# Fitting a nanobody to a helix and strand edge of cytidine deaminase

This site on a Cytophagales cytidine deaminase poses a mixed chemical problem. Its helical face sets acidic, basic and amide side chains beside an exposed leucine, while a neighbouring strand offers bare backbone. A binder must cover the greasy patches without leaving polar groups buried and unpaired.

Target sequence: MKSLKLEIPLTSYATEAELPLDEQTLVEQARQATYKSYAPYSNFHVGAALLLEDGTIFTAGNQENAAFPSGSCAERSAVFYVGSNYPDKKIKAIAVLARPGTGDVFQAVSPCGNCRQSLLEYEHRQKQPIRLLMLQPKGGIIAMDSIADLLPVKFDADDLFGK

Starting nanobody: QVQLVESGGGLVQAGGSLRLSCAASGRTSDLLYMGWFRQAPGKERDIVAAIFWSSGTTYYADSVKGRFTISRDNAKNTVYLQMNSLKPEDTAVYYCNAQRSGYRWRPDENSWGQGTQVTVSS

Structure prediction before any mutation:
């Protein structure tokens, strides 16, 4: 028997001011995207912002449905739009955060499993990591260098085609 | 559109202080951030400082950290740049800048003020 270990690197930024300006802008865009959320069933508003290689940012909020499986998370709404309309542009980074309830208090959230898998497809397609920025519960930002780090034993097109 | 009116520039001795102000009007409900850029003769416009409208987070260029402070007055839709310990290298036209949020945001779609000259003599 041999035990194996995987280490997933995370970077903690004490404040958003430690980020480069484009990433500070990205986080603020995700924050504002929570107000474009349609979440009448959960009152849990999620915003996502995608930073492209040319500096363009696209945003989305989650869109709930009375038939819950028919809803769409913020991350998938943003990445499907970008994948369709800008297939030749690489995504550098994504920021995701939440605003629960009716207030202006923002909360840490990570992508759900469905959204992780959806984002991973585009990371694989573009052959370049997508950086992830999330709020920390105590303030500041936690960053991951790649969507694949959220899925340490992942499934992608290489697995499907036996590569 | 956002209209921006700057004031507060002028001539000052090295080591002195100035306070720039910029009042925003028009469509201000969707502001993403406001900030200051500067352009010395023959050079590109460079960011100096910014304040994000929702979070209040501030950004400073390395060349001005510890000397300049950006702030805002919510009631007046106005941002200020307090410039202390001024150096001759700070001589430039200072431009107020604003950007609005949206589905598709591009870094080059800015609203700009007319600019205000800051001259720091030795």
């Amino acid at each position: 028997m041999k035990s194996l270990k995987l280490e997933i690197p995370l970077t903690s930024y004490a404040t958003e001011a430690e980020l480069p300006l484009d990433e500070q802008t990205l986080v603020e865009q995700a924050r504002q995207a929570t107000y474009k959320s349609y979440a009448p069933y959960s009152n849990f508003h999620v915003g996502a912002a995608l930073l492209l290689e040319d500096g363009t940012i696209f945003t989305a909020g989650n869109q709930e449905n009375a038939a819950f499986p028919s809803g769409s998370c913020a991350e998938r709404s943003a990445v499907f739009y970008v994948g369709s309309n800008y297939p030749d542009k690489k995504i550098k980074a994504i920021a995701v955060l939440a605003r629960p309830g009716t207030g202006d208090v923002f909360q840490a959230v990570s992508p759900c499993g469905n959204c992780r898998q959806s984002l991973l497809e585009y990371e694989h397609r573009q052959k370049q990591p997508i950086r992830l920025l999330m709020l920390q519960p105590k303030g500041g930002i936690i960053a991951m260098d790649s969507i694949a780090d959220l899925l340490p034993v992942k499934f992608d097109a290489d697995d499907l085609f036996g590569k | 559109q956002v209209q921006l009116v700057e004031s507060g520039g002028g001539l000052v001795q090295a080591g002195g202080s100035l306070r720039l102000s910029c009042a925003a009007s028009g469509r201000t409900s969707d502001l993403l951030y406001m900030g200051w850029f500067r352009q010395a003769p023959g050079k590109e416009r460079d960011i100096v400082a910014a304040i994000f409208w929702s979070s209040g987070t501030t950004y400073y260029a390395d060349s001005v950290k510890g000397r300049f402070t950006i702030s805002r007055d919510n009631a007046k839709n106005t941002v200020y740049l307090q410039m202390n310990s001024l150096k001759p290298e700070d001589t430039a036209v200072y431009y107020c800048n604003a950007q609005r949020s949206g589905y598709r945001w591009r870094p080059d779609e800015n609203s700009w003020g007319q600019g205000t000259q800051v001259t720091v003599s030795s």

All structures and binding outcomes here are predicted by computation, not measured. Numbering runs sequentially along each chain rather than by an antibody scheme.

Initially, binder Phe52 lies across target Leu21, Gln24, Thr25 and Glu28, with binder Tyr59 also against that leucine. Binder Leu32 rests on target Glu28 and Gln29, and CDR3 pairs its backbone with target Ile57 and Thr59. Each trial edits the template, meaning the best nanobody so far.

## Y33K, Y103I and R104I

Do these edits undermine what the template does well? No, they are predicted to build on it, and the variant becomes the template. In CDR1, Lys33 hydrogen-bonds to target Thr25, which tyrosine only grazed. In CDR3, Ile103 keeps the backbone pairing with target Thr59 and adds packing on target Lys36. Ile104 meets target Phe58 as arginine did, plausibly a better match for a nonpolar ring. No edit can claim the gain alone.

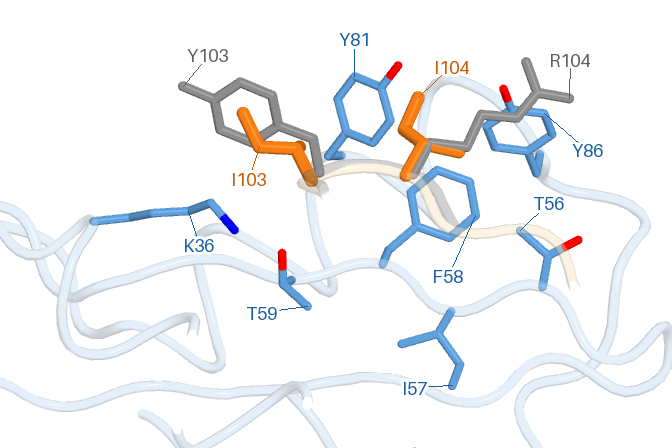
Y103I and R104I near target Lys36, Phe58 and Thr59, with old side chains gray, new ones orange and target residues blue. Here and below, any dashes link polar atoms that lie close in one sampled model; only those that persist from model to model count as bonds in the text.

## S54H, S55R and R100L

Would this variant outcompete the template? Plausibly not; they are predicted to be evenly matched, so the template stays. The CDR2 serines give up their hydrogen bonds to target Glu28. Binder Arg55 instead leans on target Arg31, a like charge, while binder His54 and Leu100 only skim the surface. New packing may roughly offset the lost bonds.

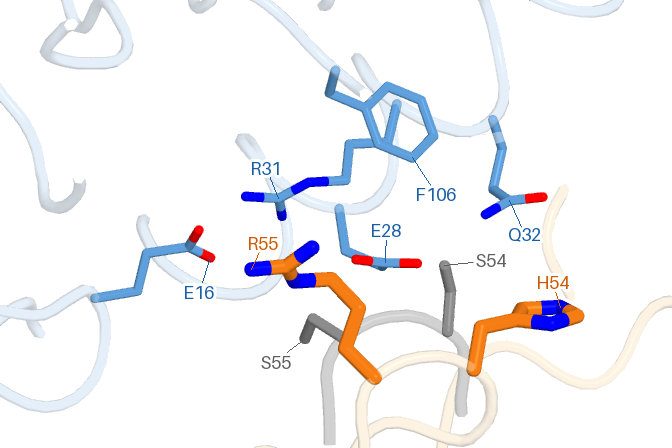
S54H and S55R beside target Glu16, Glu28, Arg31 and Gln32.

## D30R, Y59R and G102A

Are these edits positive, negative or null for affinity? Strongly negative, by prediction, with no reliable binding arrangement. Binder Asp30 hardly reached the target, but Tyr59 covered target Leu21 and Gly102 bonded through its backbone to target Thr59. Charge beside the leucine, or crowding at the glycine, could be responsible.

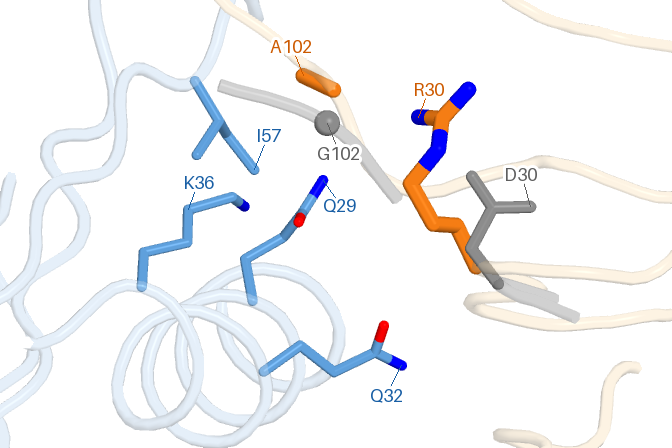
D30R and G102A, laid onto the template's pose, near target Gln29, Gln32 and Lys36.

## Y59I, I103M and R106M

Would ordering this variant give a better binder? No, a worse one is predicted. Binder Ile59 scarcely reaches target Leu21, and binder Met103 keeps the strand pairing but leaves target Lys36. Binder position 106 stays marginal, while Ser101 loses its hydrogen bond to target Gln32. Thinner packing is a likely contributor.

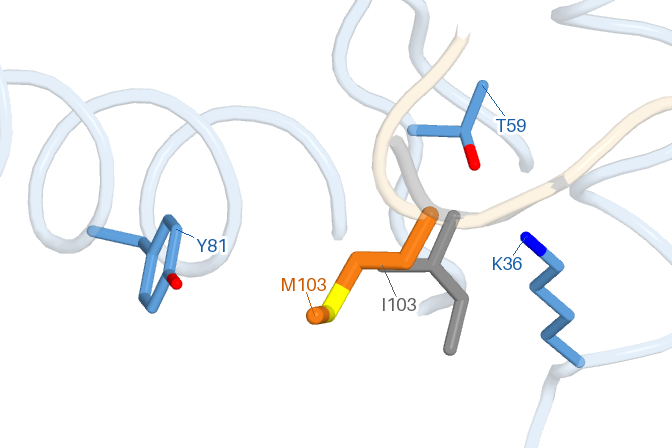
I103M among target Lys36, Thr59 and Tyr81.

## F52L, S101L and I104E

Is this variant likely to gain or lose affinity? It is predicted to lose heavily, and finds no dependable pose. The edits remove the binder's central aromatic ring and the hydroxyl that bonded to target Gln32, and put an acid where isoleucine met target Phe58. Any could be costly.

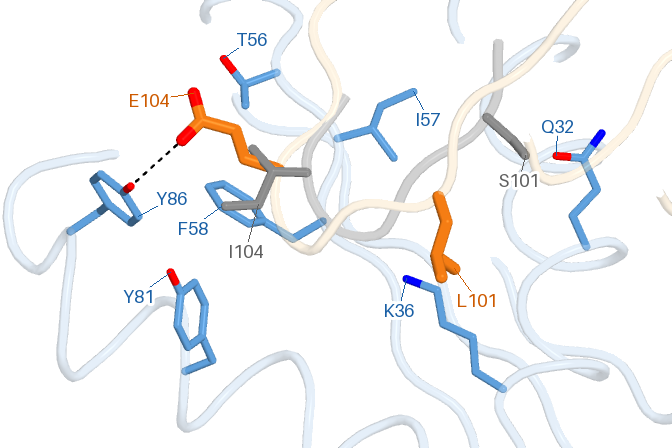
S101L and I104E near target Gln32, Phe58 and Tyr81.

## L31M, F52Y and Y59L

Would the nanobody bind better or worse after these edits? Far worse, the prediction suggests, and its placement becomes uncertain. Binder Leu31 bonded to target Gln32 through backbone, which methionine retains. Suspicion therefore falls on the rings over target Leu21, where one gains a hydroxyl and the other is removed.

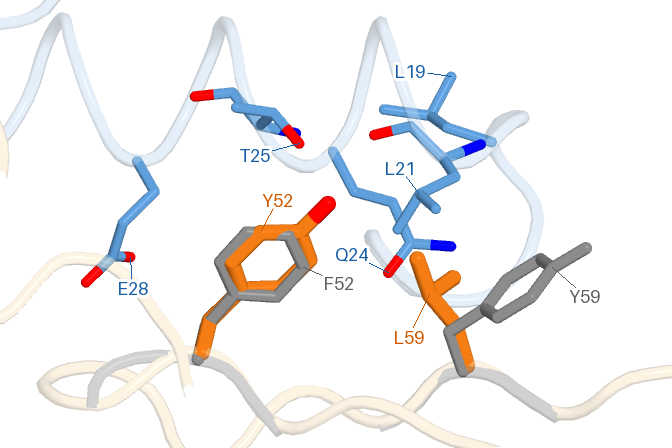
F52Y and Y59L, laid onto the template's pose, near target Leu21, Gln24, Thr25 and Glu28.

## I103R, W105Y and E109D

Do these edits undermine the template's hold? No, the variant is predicted to keep pace, without replacing it. Binder Arg103 and Tyr105 preserve the backbone bonds to target Thr59 and Ile57, though packing on target Lys36 and Gln29 goes, as do some hydrogen bonds to the helix. Binder position 109 makes no lasting contact. The strand pairing seems able to survive quite different side chains.

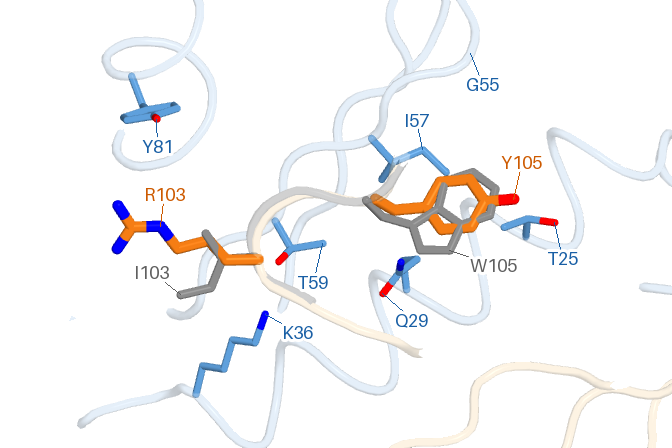
I103R and W105Y near target Thr25, Lys36, Ile57 and Thr59.

## S55R, T57L and W105R

Would this variant outcompete the template? Yes, it is predicted to, and it becomes the new template. Replacing serine's hydrogen bond, binder Arg55 forms salt bridges with target Glu16 and Glu28, despite nearby target Arg31. Binder Leu57 loosens against target Glu16 and Ala17, and binder Arg105 sheds tryptophan's packing but keeps the backbone pairing. Framework Ile47 now meets target Leu21.

The bridges may explain the gain, but S55R did not form them earlier, so they appear to depend on accompanying edits.

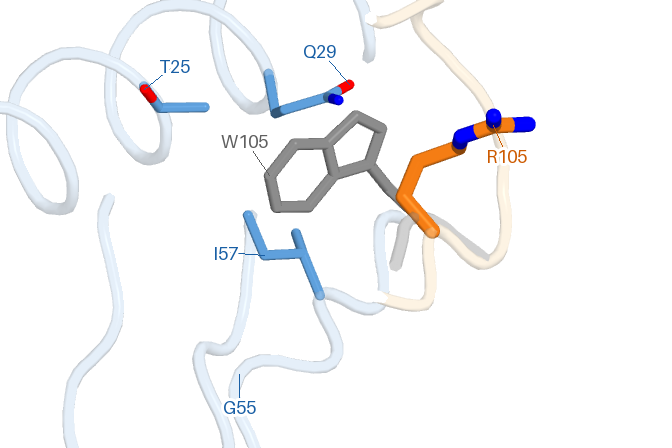
W105R beside target Thr25, Gln29 and Ile57.

## K33I, S101I and R105K

Is the effect on affinity positive, negative or null? Negative, according to the prediction. Binder Ile33 cannot hydrogen-bond to target Thr25, and binder Lys105 loses the backbone pairing with target Ile57 despite keeping its charge. Binder Ile101 touches target Gln32 much as serine did. The missing bonds offer a reasonable explanation.

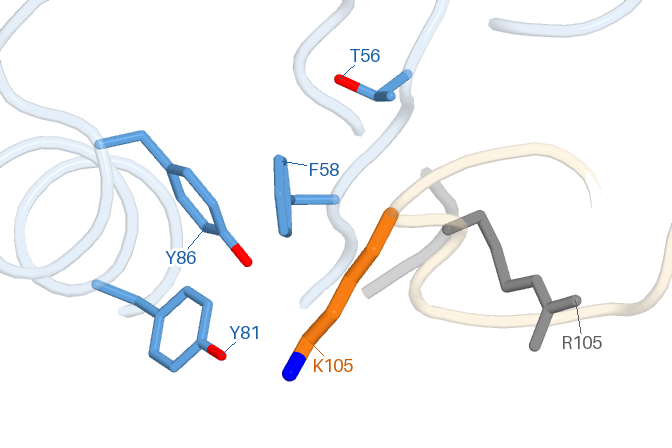
R105K near target Thr56, Phe58 and Tyr86, with the template laid onto the variant's pose.

## R55Y, R105N and R106H

Would ordering these edits yield a better binder? No, the computed result is a weaker one. Binder Tyr55 hydrogen-bonds to target Glu16, Glu28 and Arg31, Asn105 adds a bond to target Gln29, and His106 engages target Thr56. Yet the salt bridges disappear, along with binder Arg100's backbone bond to target Gln29. Neutral bonds may not compensate for charge pairing here.

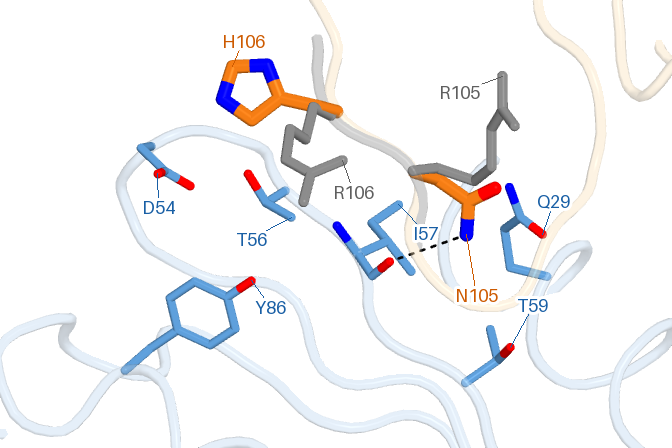
R105N and R106H near target Gln29, Thr56 and Ile57.

## L32S, R55K and I104F

Is affinity likely to rise or fall? A steep fall is predicted, with no trustworthy pose. Binder Ser32 offers little to replace leucine's packing on target Glu28 and Gln29. Lysine lacks arginine's broad bonding head, and phenylalanine may crowd target Phe58 and Tyr81, where isoleucine sat. These possibilities cannot be separated.

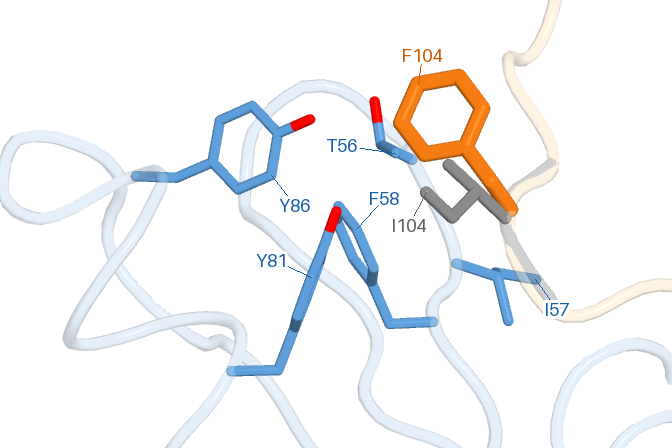
I104F beside target Phe58, Tyr81 and Tyr86.

## L32P, K33D and G102K

Would binding be better or worse with these edits? Much worse in the prediction, which cannot place the nanobody reliably. Proline constrains CDR1, and aspartate reverses the charge facing target Thr25, on an already acidic helix. Lysine adds bulk where binder Gly102 bonded through its backbone to target Gln29, Lys36 and Thr59.

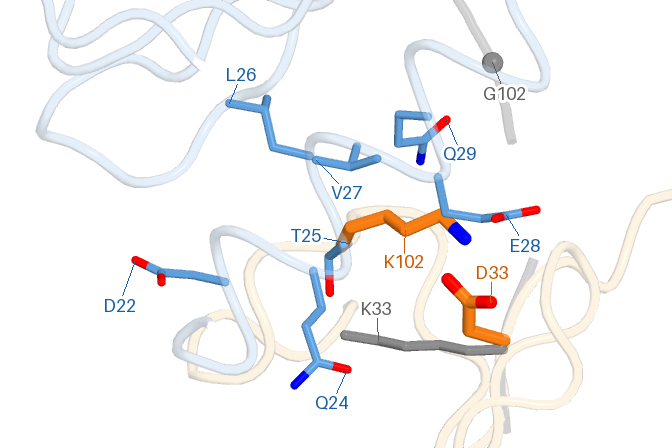
K33D and G102K, laid onto the template's pose, near target Asp22, Thr25, Glu28 and Gln29.

## L32V, G102S and I103L

Do these edits undermine the template's strengths? Yes, severely, by prediction. Binder Val32 still contacts target Glu28 and Gln29, and Leu103 still pairs with the strand. Binder Ser102 loses the backbone bond to target Gln29, and bonding between position 103 and target Thr59 thins. Such modest changes do not fully explain so large a drop.

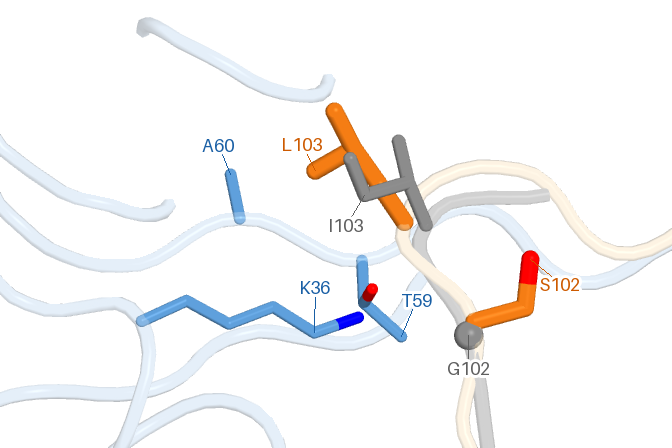
G102S and I103L near target Lys36, Thr59 and Ala60.

## R55Y, I103V and R106Q

Would this variant outcompete the template? No, it is predicted to lose badly, without a settled pose. Tyrosine again removes the charge facing target Glu16 and Glu28, while valine shortens the side chain against target Lys36. Binder Arg106 had only brushed target Thr56. The earlier R55Y variant suffered less, so the accompanying edits probably matter.

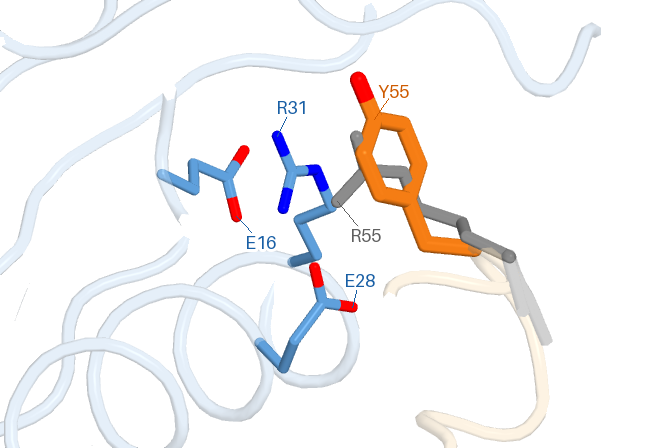
R55Y among target Glu16, Glu28 and Arg31.

## R55L, Y59R and R105Y

Are these edits positive, negative or null for affinity? Sharply negative in the prediction, with no convincing complex. Leucine cannot pair with the target's glutamates, and arginine replaces the ring covering target Leu21. Tyrosine at binder position 105 appeared tolerable earlier, making the other edits likelier causes.

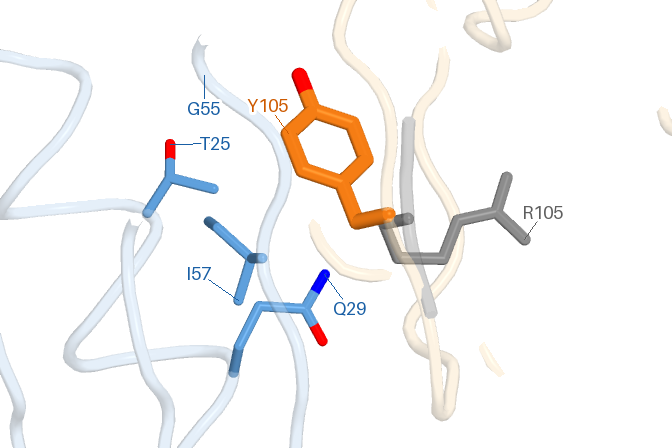
R105Y near target Thr25, Gln29 and Ile57.

## K33Y, L57Y and P107Q

Would ordering this variant provide a better binder? No, a much poorer one is expected. Binder Tyr33 trades the hydrogen bond to target Thr25 for packing, and Gln107 loses proline's contact with target Gly55. Binder Tyr57 presses on target Glu16, whose salt bridge with binder Arg55 disappears, perhaps displaced by the ring.

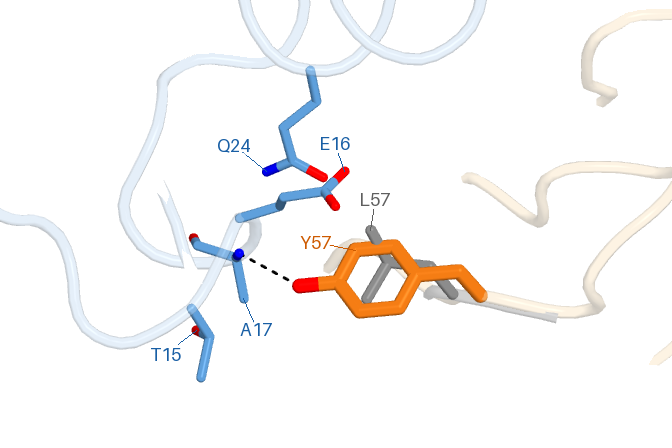
L57Y beside target Glu16, Ala17 and Gln24.

## S54H, D108E and E109D

Is this variant likely to gain or lose affinity? It is predicted to gain, and becomes the template. Binder His54 gives up serine's hydrogen bond to target Glu28, and neither CDR3 acid holds a lasting contact before or after. Elsewhere, binder Ala50 meets target Leu21 and binder Gln99 bonds to target Gln29. A subtle repositioning may help, but the edited residues' contacts do not explain the gain.

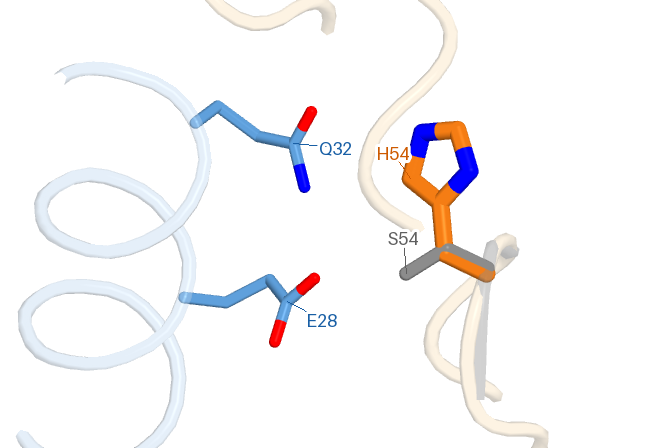
S54H beside target Glu28 and Gln32.

## What this target wants from a binder

That last variant is the best overall, with a confidently modelled interface and far better predicted binding than the start. It carries Y33K, S54H, S55R, T57L, Y103I, R104I, W105R, D108E and E109D.

Final nanobody: QVQLVESGGGLVQAGGSLRLSCAASGRTSDLLKMGWFRQAPGKERDIVAAIFWHRGLTYYADSVKGRFTISRDNAKNTVYLQMNSLKPEDTAVYYCNAQRSGIIRRPEDNSWGQGTQVTVSS

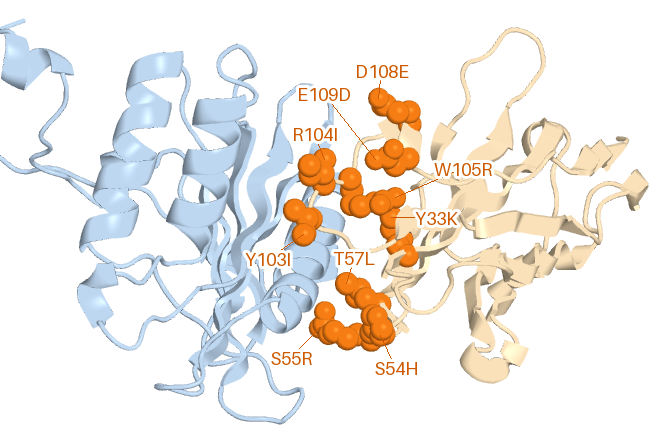
The final complex, with the target pale blue, the binder pale orange and side chains changed from the start as orange spheres.

Because edits came in groups, individual preferences remain inferences. Along the helical face, the predictions favor binder Phe52 and Tyr59 covering target Leu21, and binder Leu32 against target Glu28 and Gln29. They also favor binder Lys33 as a donor to target Thr25, and binder Arg55 positioned to bridge target Glu16 and Glu28.

Along the strand, they favor glycine at binder position 102, backbone pairing from positions 103 and 105, and a compact hydrophobe such as Ile104 against target Phe58 and Tyr81. Isoleucine at 103 and arginine at 105 serve well, though other side chains can preserve the pairing.

The predictions argue against adding a side chain at binder position 102, replacing Leu32 or the rings over target Leu21, or giving up Lys33 or a bridging Arg55. Even conservative swaps deserve caution, and extra contacts alone do not ensure better predicted binding.